Substitutions in a minibinder against a Verrucomicrobium DUF4259 protein

A phenylalanine, followed along its helix by isoleucines and a methionine, is the most distinctive residue at this site on a DUF4259 domain-containing protein from an unclassified Verrucomicrobium. The binder is a helical miniprotein of 66 residues. All structures and outcomes here are computed, and none has been checked by experiment.

Target sequence: MGAWGHGNTENDTAQDMLADLSDDYFRRIIDTLQSENGHEYDEYAHDELFVLSEILFAMHDRGMVNSSPDPEEIRPLFGPFTERWAAYHRSAGNEPPEGRRTVMENTFERLIQIAEVACQGSFAHRIGLITDKMSKVDPNES

Starting binder: SIYQIFLQTLKNIEKKYIALEKKRKKIRKSKSLSSKTKKELNAAIKKIIPPLMILFDAIVYYVFNN

Each mutant is compared with the parent sequence, meaning the best design up to that point. The starting binder cannot be placed on the target with confidence.

1. With V63I installed, the binder is predicted to prove about equivalent. The substitution adds a methylene to a branched side chain in binder helix 2. Neither version docks reliably, so no contact can be assigned, and Val63 stays.

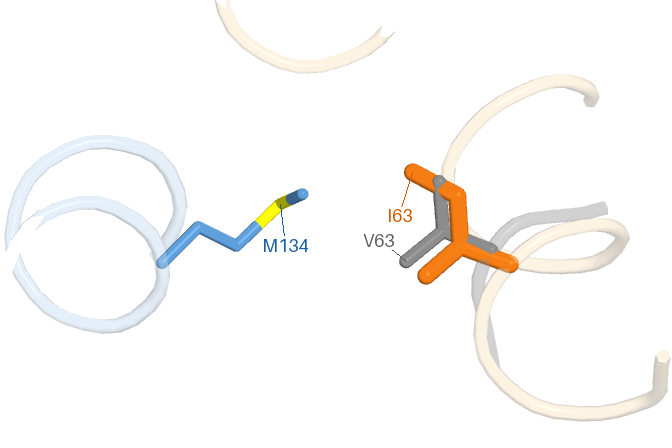
V63I near target Met134, with the old side chain in gray, the new one in orange and the target in blue. Dashes in these pictures mark polar contacts in a single prediction; the description keeps to bonds found in a majority of the models.

2. There is reason to expect that F64Y makes binding neither much stronger nor much weaker. Tyrosine keeps the aromatic ring near the end of helix 2 and adds a hydroxyl. The placement remains uncertain, and the parent sequence keeps Phe64.

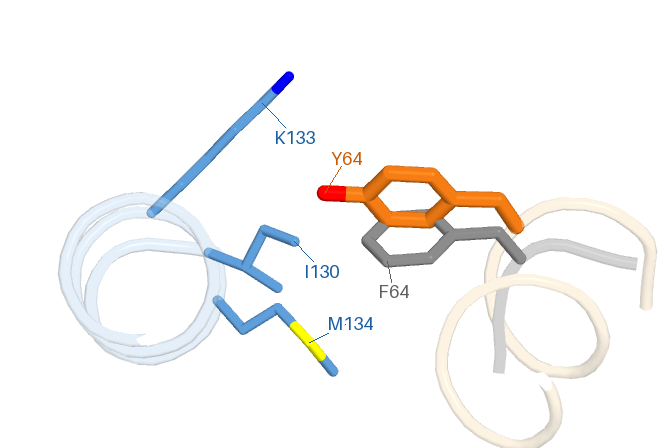
F64Y with target Ile130, Lys133 and Met134.

3. Swapping in R24Y is predicted to leave a weaker binder. A flexible, positive side chain in helix 1 becomes a neutral ring. Losing that charge may be unhelpful against an acidic target, although there is no trustworthy pose to support the idea. Arg24 stays.

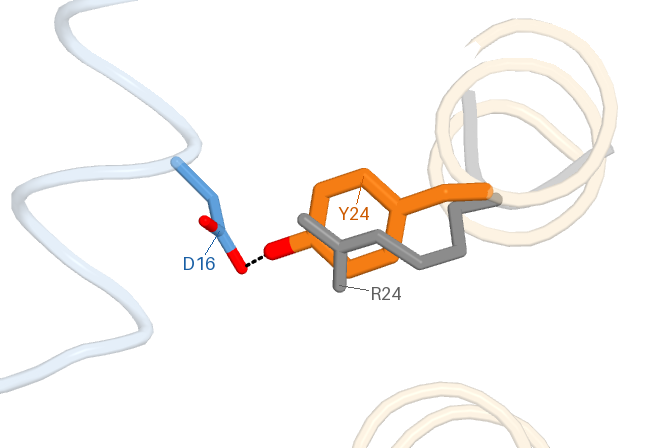
R24Y with target Asp16.

4. With L10A installed, the modelled binder is roughly as good as the parent sequence. Alanine removes most of a hydrophobic side chain from helix 1. With both complexes poorly defined, the tie says little about what leucine could contribute once docked. Leu10 is retained.

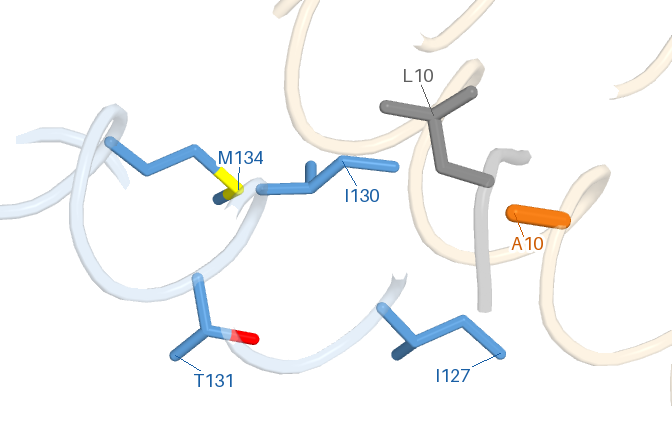
L10A with target Ile127, Ile130, Thr131 and Met134.

5. There is reason to expect that R28K makes binding weaker. This helix 1 substitution preserves the positive charge but exchanges a broad guanidinium for a compact amine. No dependable contacts are available to explain the decline, and Arg28 stays.

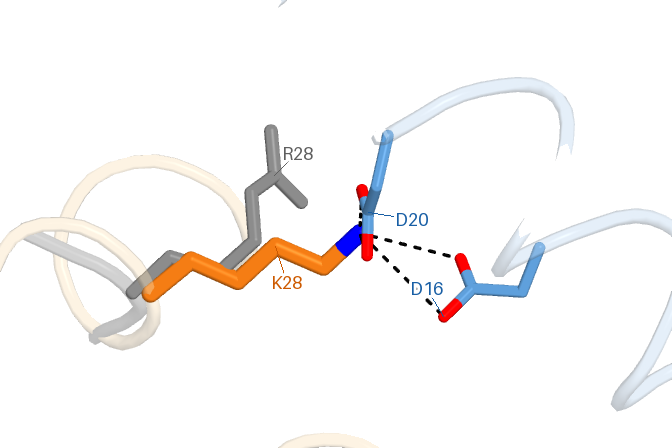
R28K with target Asp16 and Asp20, the old binder superimposed on the new pose.

6. Swapping in M53T should leave a binder of about equal predicted strength. Threonine is shorter and more polar than methionine, and less suited to the middle of helix 2. Docking is unresolved with either residue, and the substitution is set aside.

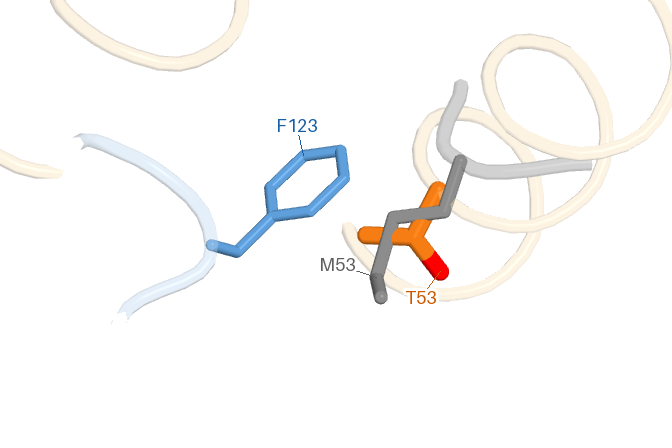
M53T with target Phe123.

7. With N42E installed, the binder is computed to be inferior. The side chain in helix 2 grows longer and gains a negative charge. Neither complex is defined well enough to reveal a cause, and the parent sequence is unchanged.

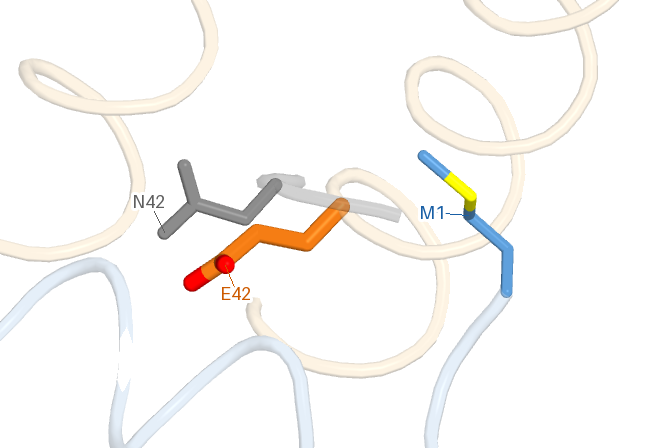
N42E with target Met1.

8. There is reason to expect that R24E weakens binding. The substitution reverses the charge at this helix 1 position, again without a settled pose. Since tyrosine also falls short, the loss of arginine may matter more than what replaces it. Arg24 is kept.

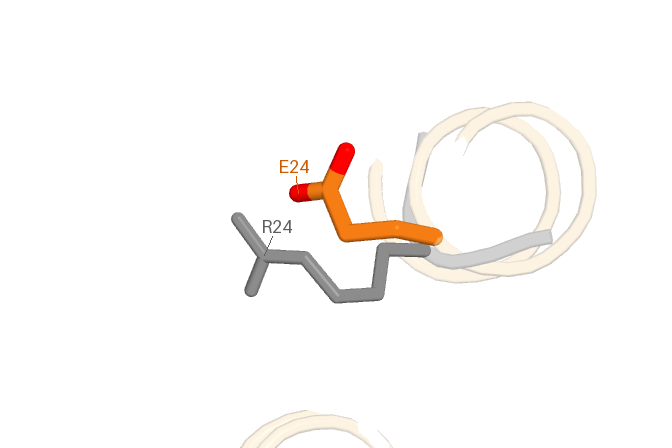
R24E, with the old binder superimposed on the new pose and no target residue near enough to draw.

9. Swapping in P50A is predicted to leave a stronger binder. The complex now has interpretable contacts, although Ala50 itself makes no lasting one with the target. Proline cannot donate a backbone hydrogen bond, and this one sits directly before binder Pro51 in helix 2. Alanine plausibly makes that helix more regular and so helps indirectly. This mutant becomes the parent sequence.

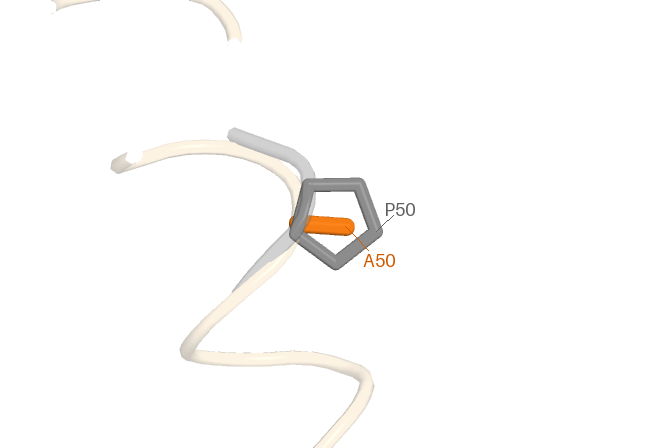
P50A, with no target residue near enough to draw.

10. With E14K installed, the binder is predicted to prove far superior. In helix 1, Glu14 lies against target Ile127 and hydrogen bonds to Thr131. Lys14 gives up that bond but keeps the Ile127 packing, and the surrounding contacts shift. Binder Leu10 moves from target Met134 to Thr131, which binder Lys11 leaves. Binder Ile13 now meets target Phe123, and binder Phe64 meets target Ile130. The gain probably reflects better hydrophobic seating of both helices, perhaps helped by a charge more suited to an acidic target. E14K is carried forward.

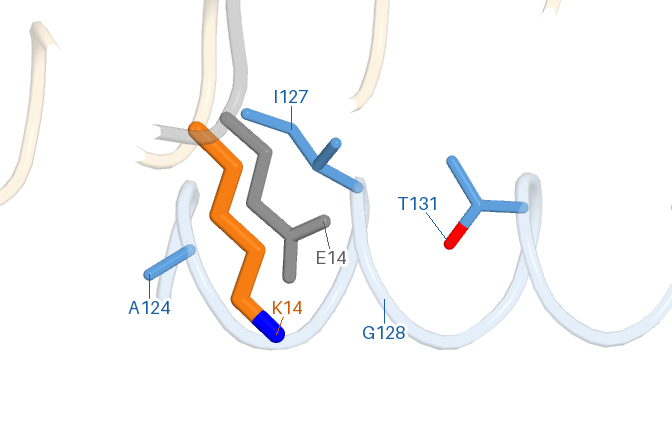
E14K with target Ala124, Ile127, Gly128 and Thr131.

11. There is reason to expect that K14F makes binding much weaker. Lys14 rests on target Ile127, whereas the phenylalanine mutant has no reliable placement at all. Hydrophobicity alone is evidently not enough here. Glutamate and lysine can both lay a slender chain along Ile127 and turn a charged tip toward water, which a rigid ring cannot do. Lys14 stays.

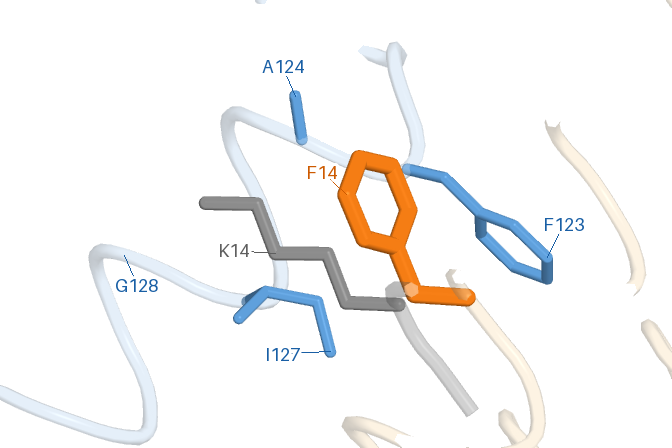
K14F with target Phe123, Ala124, Ile127 and Gly128.

12. Swapping in L10D is predicted to leave a far weaker binder. Leu10 packs against target Thr131, and with aspartate the defined pose disappears. A carboxylate is probably costly to bury beside this largely nonpolar surface. Alanine, tolerated earlier in a parent sequence with no settled pose, carries no such charge. Leu10 is kept.

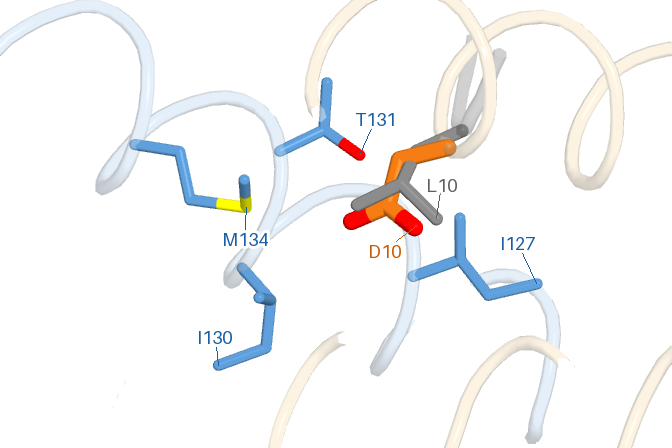
L10D with target Ile127, Ile130, Thr131 and Met134.

13. With K25R installed, the modelled binder is inferior. Lys25, in helix 1, leans on target Asp20, and Arg25 turns that contact into a salt bridge. The contacts do not account for the decline, but they show that an added ion pair need not improve a design. Lys25 stays.

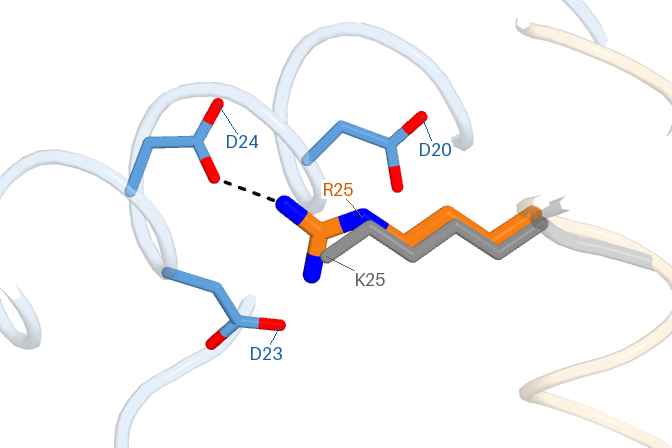
K25R with target Asp20, Asp23 and Asp24.

14. There is reason to expect that R24K makes binding much weaker. Arginine and lysine both form a salt bridge with target Asp16, so the contacts leave the size of the loss unexplained. With tyrosine, glutamate and lysine all falling short, something beyond charge seems to favor arginine, possibly its shape or a role within the binder. Arg24 is retained.

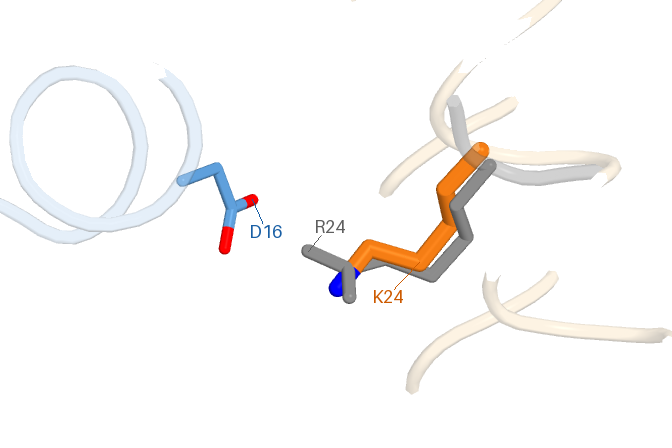
R24K with target Asp16.

15. Swapping in N42D is predicted to leave a stronger binder. Asn42 only grazes target Asp16, and Asp42 has no persistent target contact. The changes appear in helix 1, where binder Arg24 and Arg28 leave target Asp16 and binder Lys25 leaves Asp20. Meanwhile binder Lys11, Lys14 and Ile18 gain packing on target Thr131, Ala124 and Gln120, respectively. The binder seems to settle closer along the Phe123 helix. Glutamate fared worse here in an earlier parent sequence, so negative charge alone is an unlikely explanation, and side-chain length or context may matter. N42D joins the parent sequence.

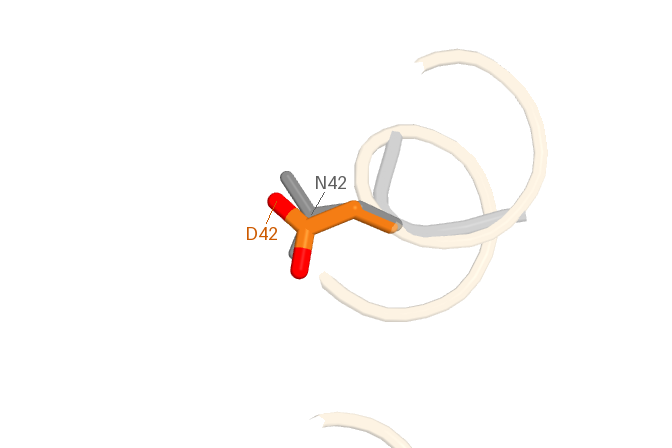
N42D, with the old binder superimposed on the new pose and no target residue near enough to draw.

16. With F56I installed, the binder is predicted to prove far inferior. From helix 2, the Phe56 ring spans target Phe123, Arg126, Ile127 and Ile130. Ile56 reaches only Ile127. In helix 1, Lys11 also loses target Thr131, and Ile13 loses target Phe123. A smaller, branched side chain apparently cannot fill this space or keep the neighboring helix seated. Phe56 stays.

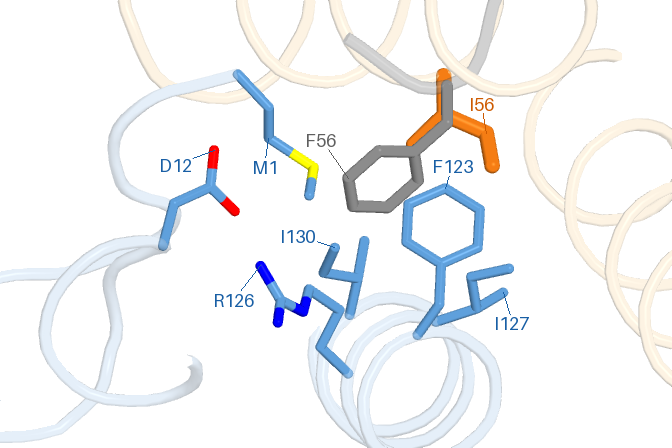
F56I with target Phe123, Arg126, Ile127 and Ile130, along with Met1 and Asp12.

17. There is reason to expect that V60L makes binding much weaker. Val60, in helix 2, just brushes target Ala3, Trp4 and Ile130, while Leu60 packs properly on Ile130. However, binder Lys11, Ile18 and Lys25 lose their packing on target Thr131, Gln120 and Asp70, respectively. The older contacts of binder Arg24, Lys25 and Arg28 with target Asp16 and Asp20 return. The extra bulk may tip the binder back toward its earlier, less favored placement. Val60 is kept.

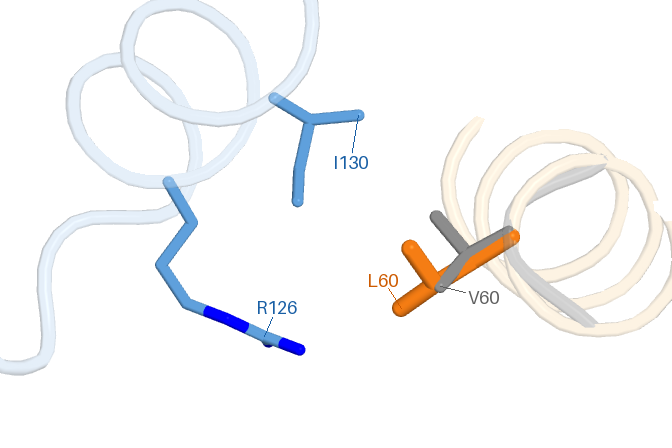
V60L with target Arg126 and Ile130, the old binder superimposed on the new pose.

18. Swapping in K11G is predicted to leave a weaker binder. Lys11 packs on target Thr131, but glycine has no side chain to offer, and neighboring Leu10 loses its Thr131 contact too. The flexibility of glycine may also loosen helix 1. Lys11 stays.

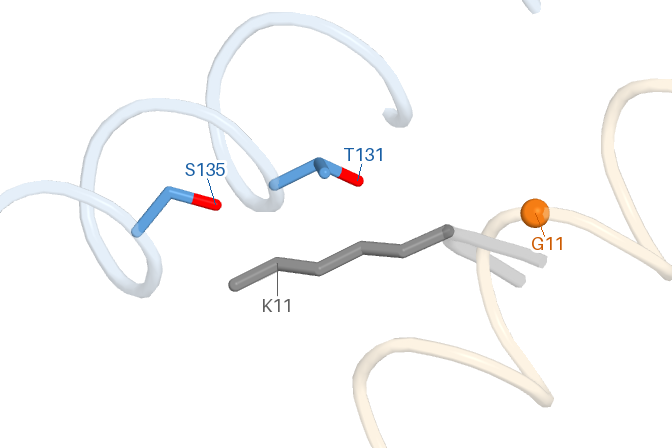
K11G with target Thr131 and Ser135.

19. With D57G installed, the binder is computed to be far inferior. Asp57, in helix 2, sits near the like charge of target Asp12, and Gly57 makes no stable target contact. Although the apparent repulsion is gone, binder Lys11 loses target Thr131, and binder Lys25 loses both its packing and its salt bridge with target Asp70. A glycine within the helix may cost more than the charge relief returns. Asp57 is retained.

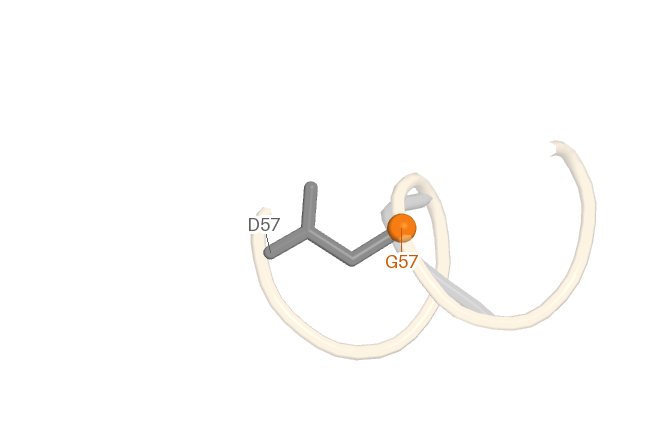
D57G, with the old binder superimposed on the new pose and no target residue near enough to draw.

The best design overall is mutant 15, which combines P50A, E14K and N42D. It is predicted to bind far better than the starting sequence, with a confidently modelled interface.

Final binder: SIYQIFLQTLKNIKKKYIALEKKRKKIRKSKSLSSKTKKELDAAIKKIIAPLMILFDAIVYYVFNN

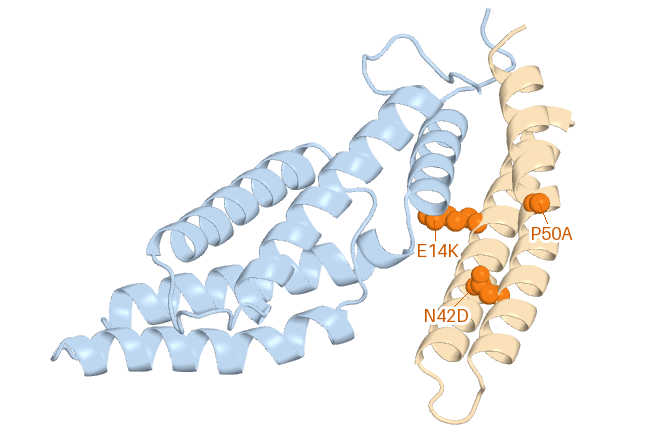
The final complex, with the target in pale blue, the binder in pale orange and the substituted side chains as orange spheres.

The predictions favor a binder that covers the target helix from Gln120 to Met134 with well-fitted, mostly nonpolar packing. At the center, binder position 56 appears to need a broad aromatic ring across target Phe123, Arg126, Ile127 and Ile130. Binder Ile13, Tyr17 and Met53 also gather around Phe123, and binder Ile18 covers target Gln120 and Ala124. Along the same helix, the models favor leucine at binder position 10 and lysine at 11 against Thr131, with a flexible lysine at 14 over Ala124 and Ile127.

At one end of the site, binder Tyr3, Leu7, Val63 and Phe64 surround target Met134. Tyr3 also hydrogen bonds to its backbone and touches target Pro139, while Phe64 reaches target Trp4, Ile130 and Lys133. The other end suits positive side chains: binder Lys25 pairs with target Asp70 and hydrogen bonds to the Cys119 backbone, and binder Lys29 pairs with Asp70 and Glu72. Many of these contacts are seen only in the model, without a substitution in a well-docked parent sequence to probe them.

Elsewhere in the binder, the predictions favor alanine over proline at 50, aspartate at 42 and arginine at 24. They disfavor aspartate at 10, phenylalanine at 14, arginine at 25, lysine at 28, isoleucine at 56, leucine in place of the smaller valine at 60, and glycine at 11 or 57. In these models, how both helices sit along the Phe123 surface appears to count for more than adding a salt bridge or removing a repulsion.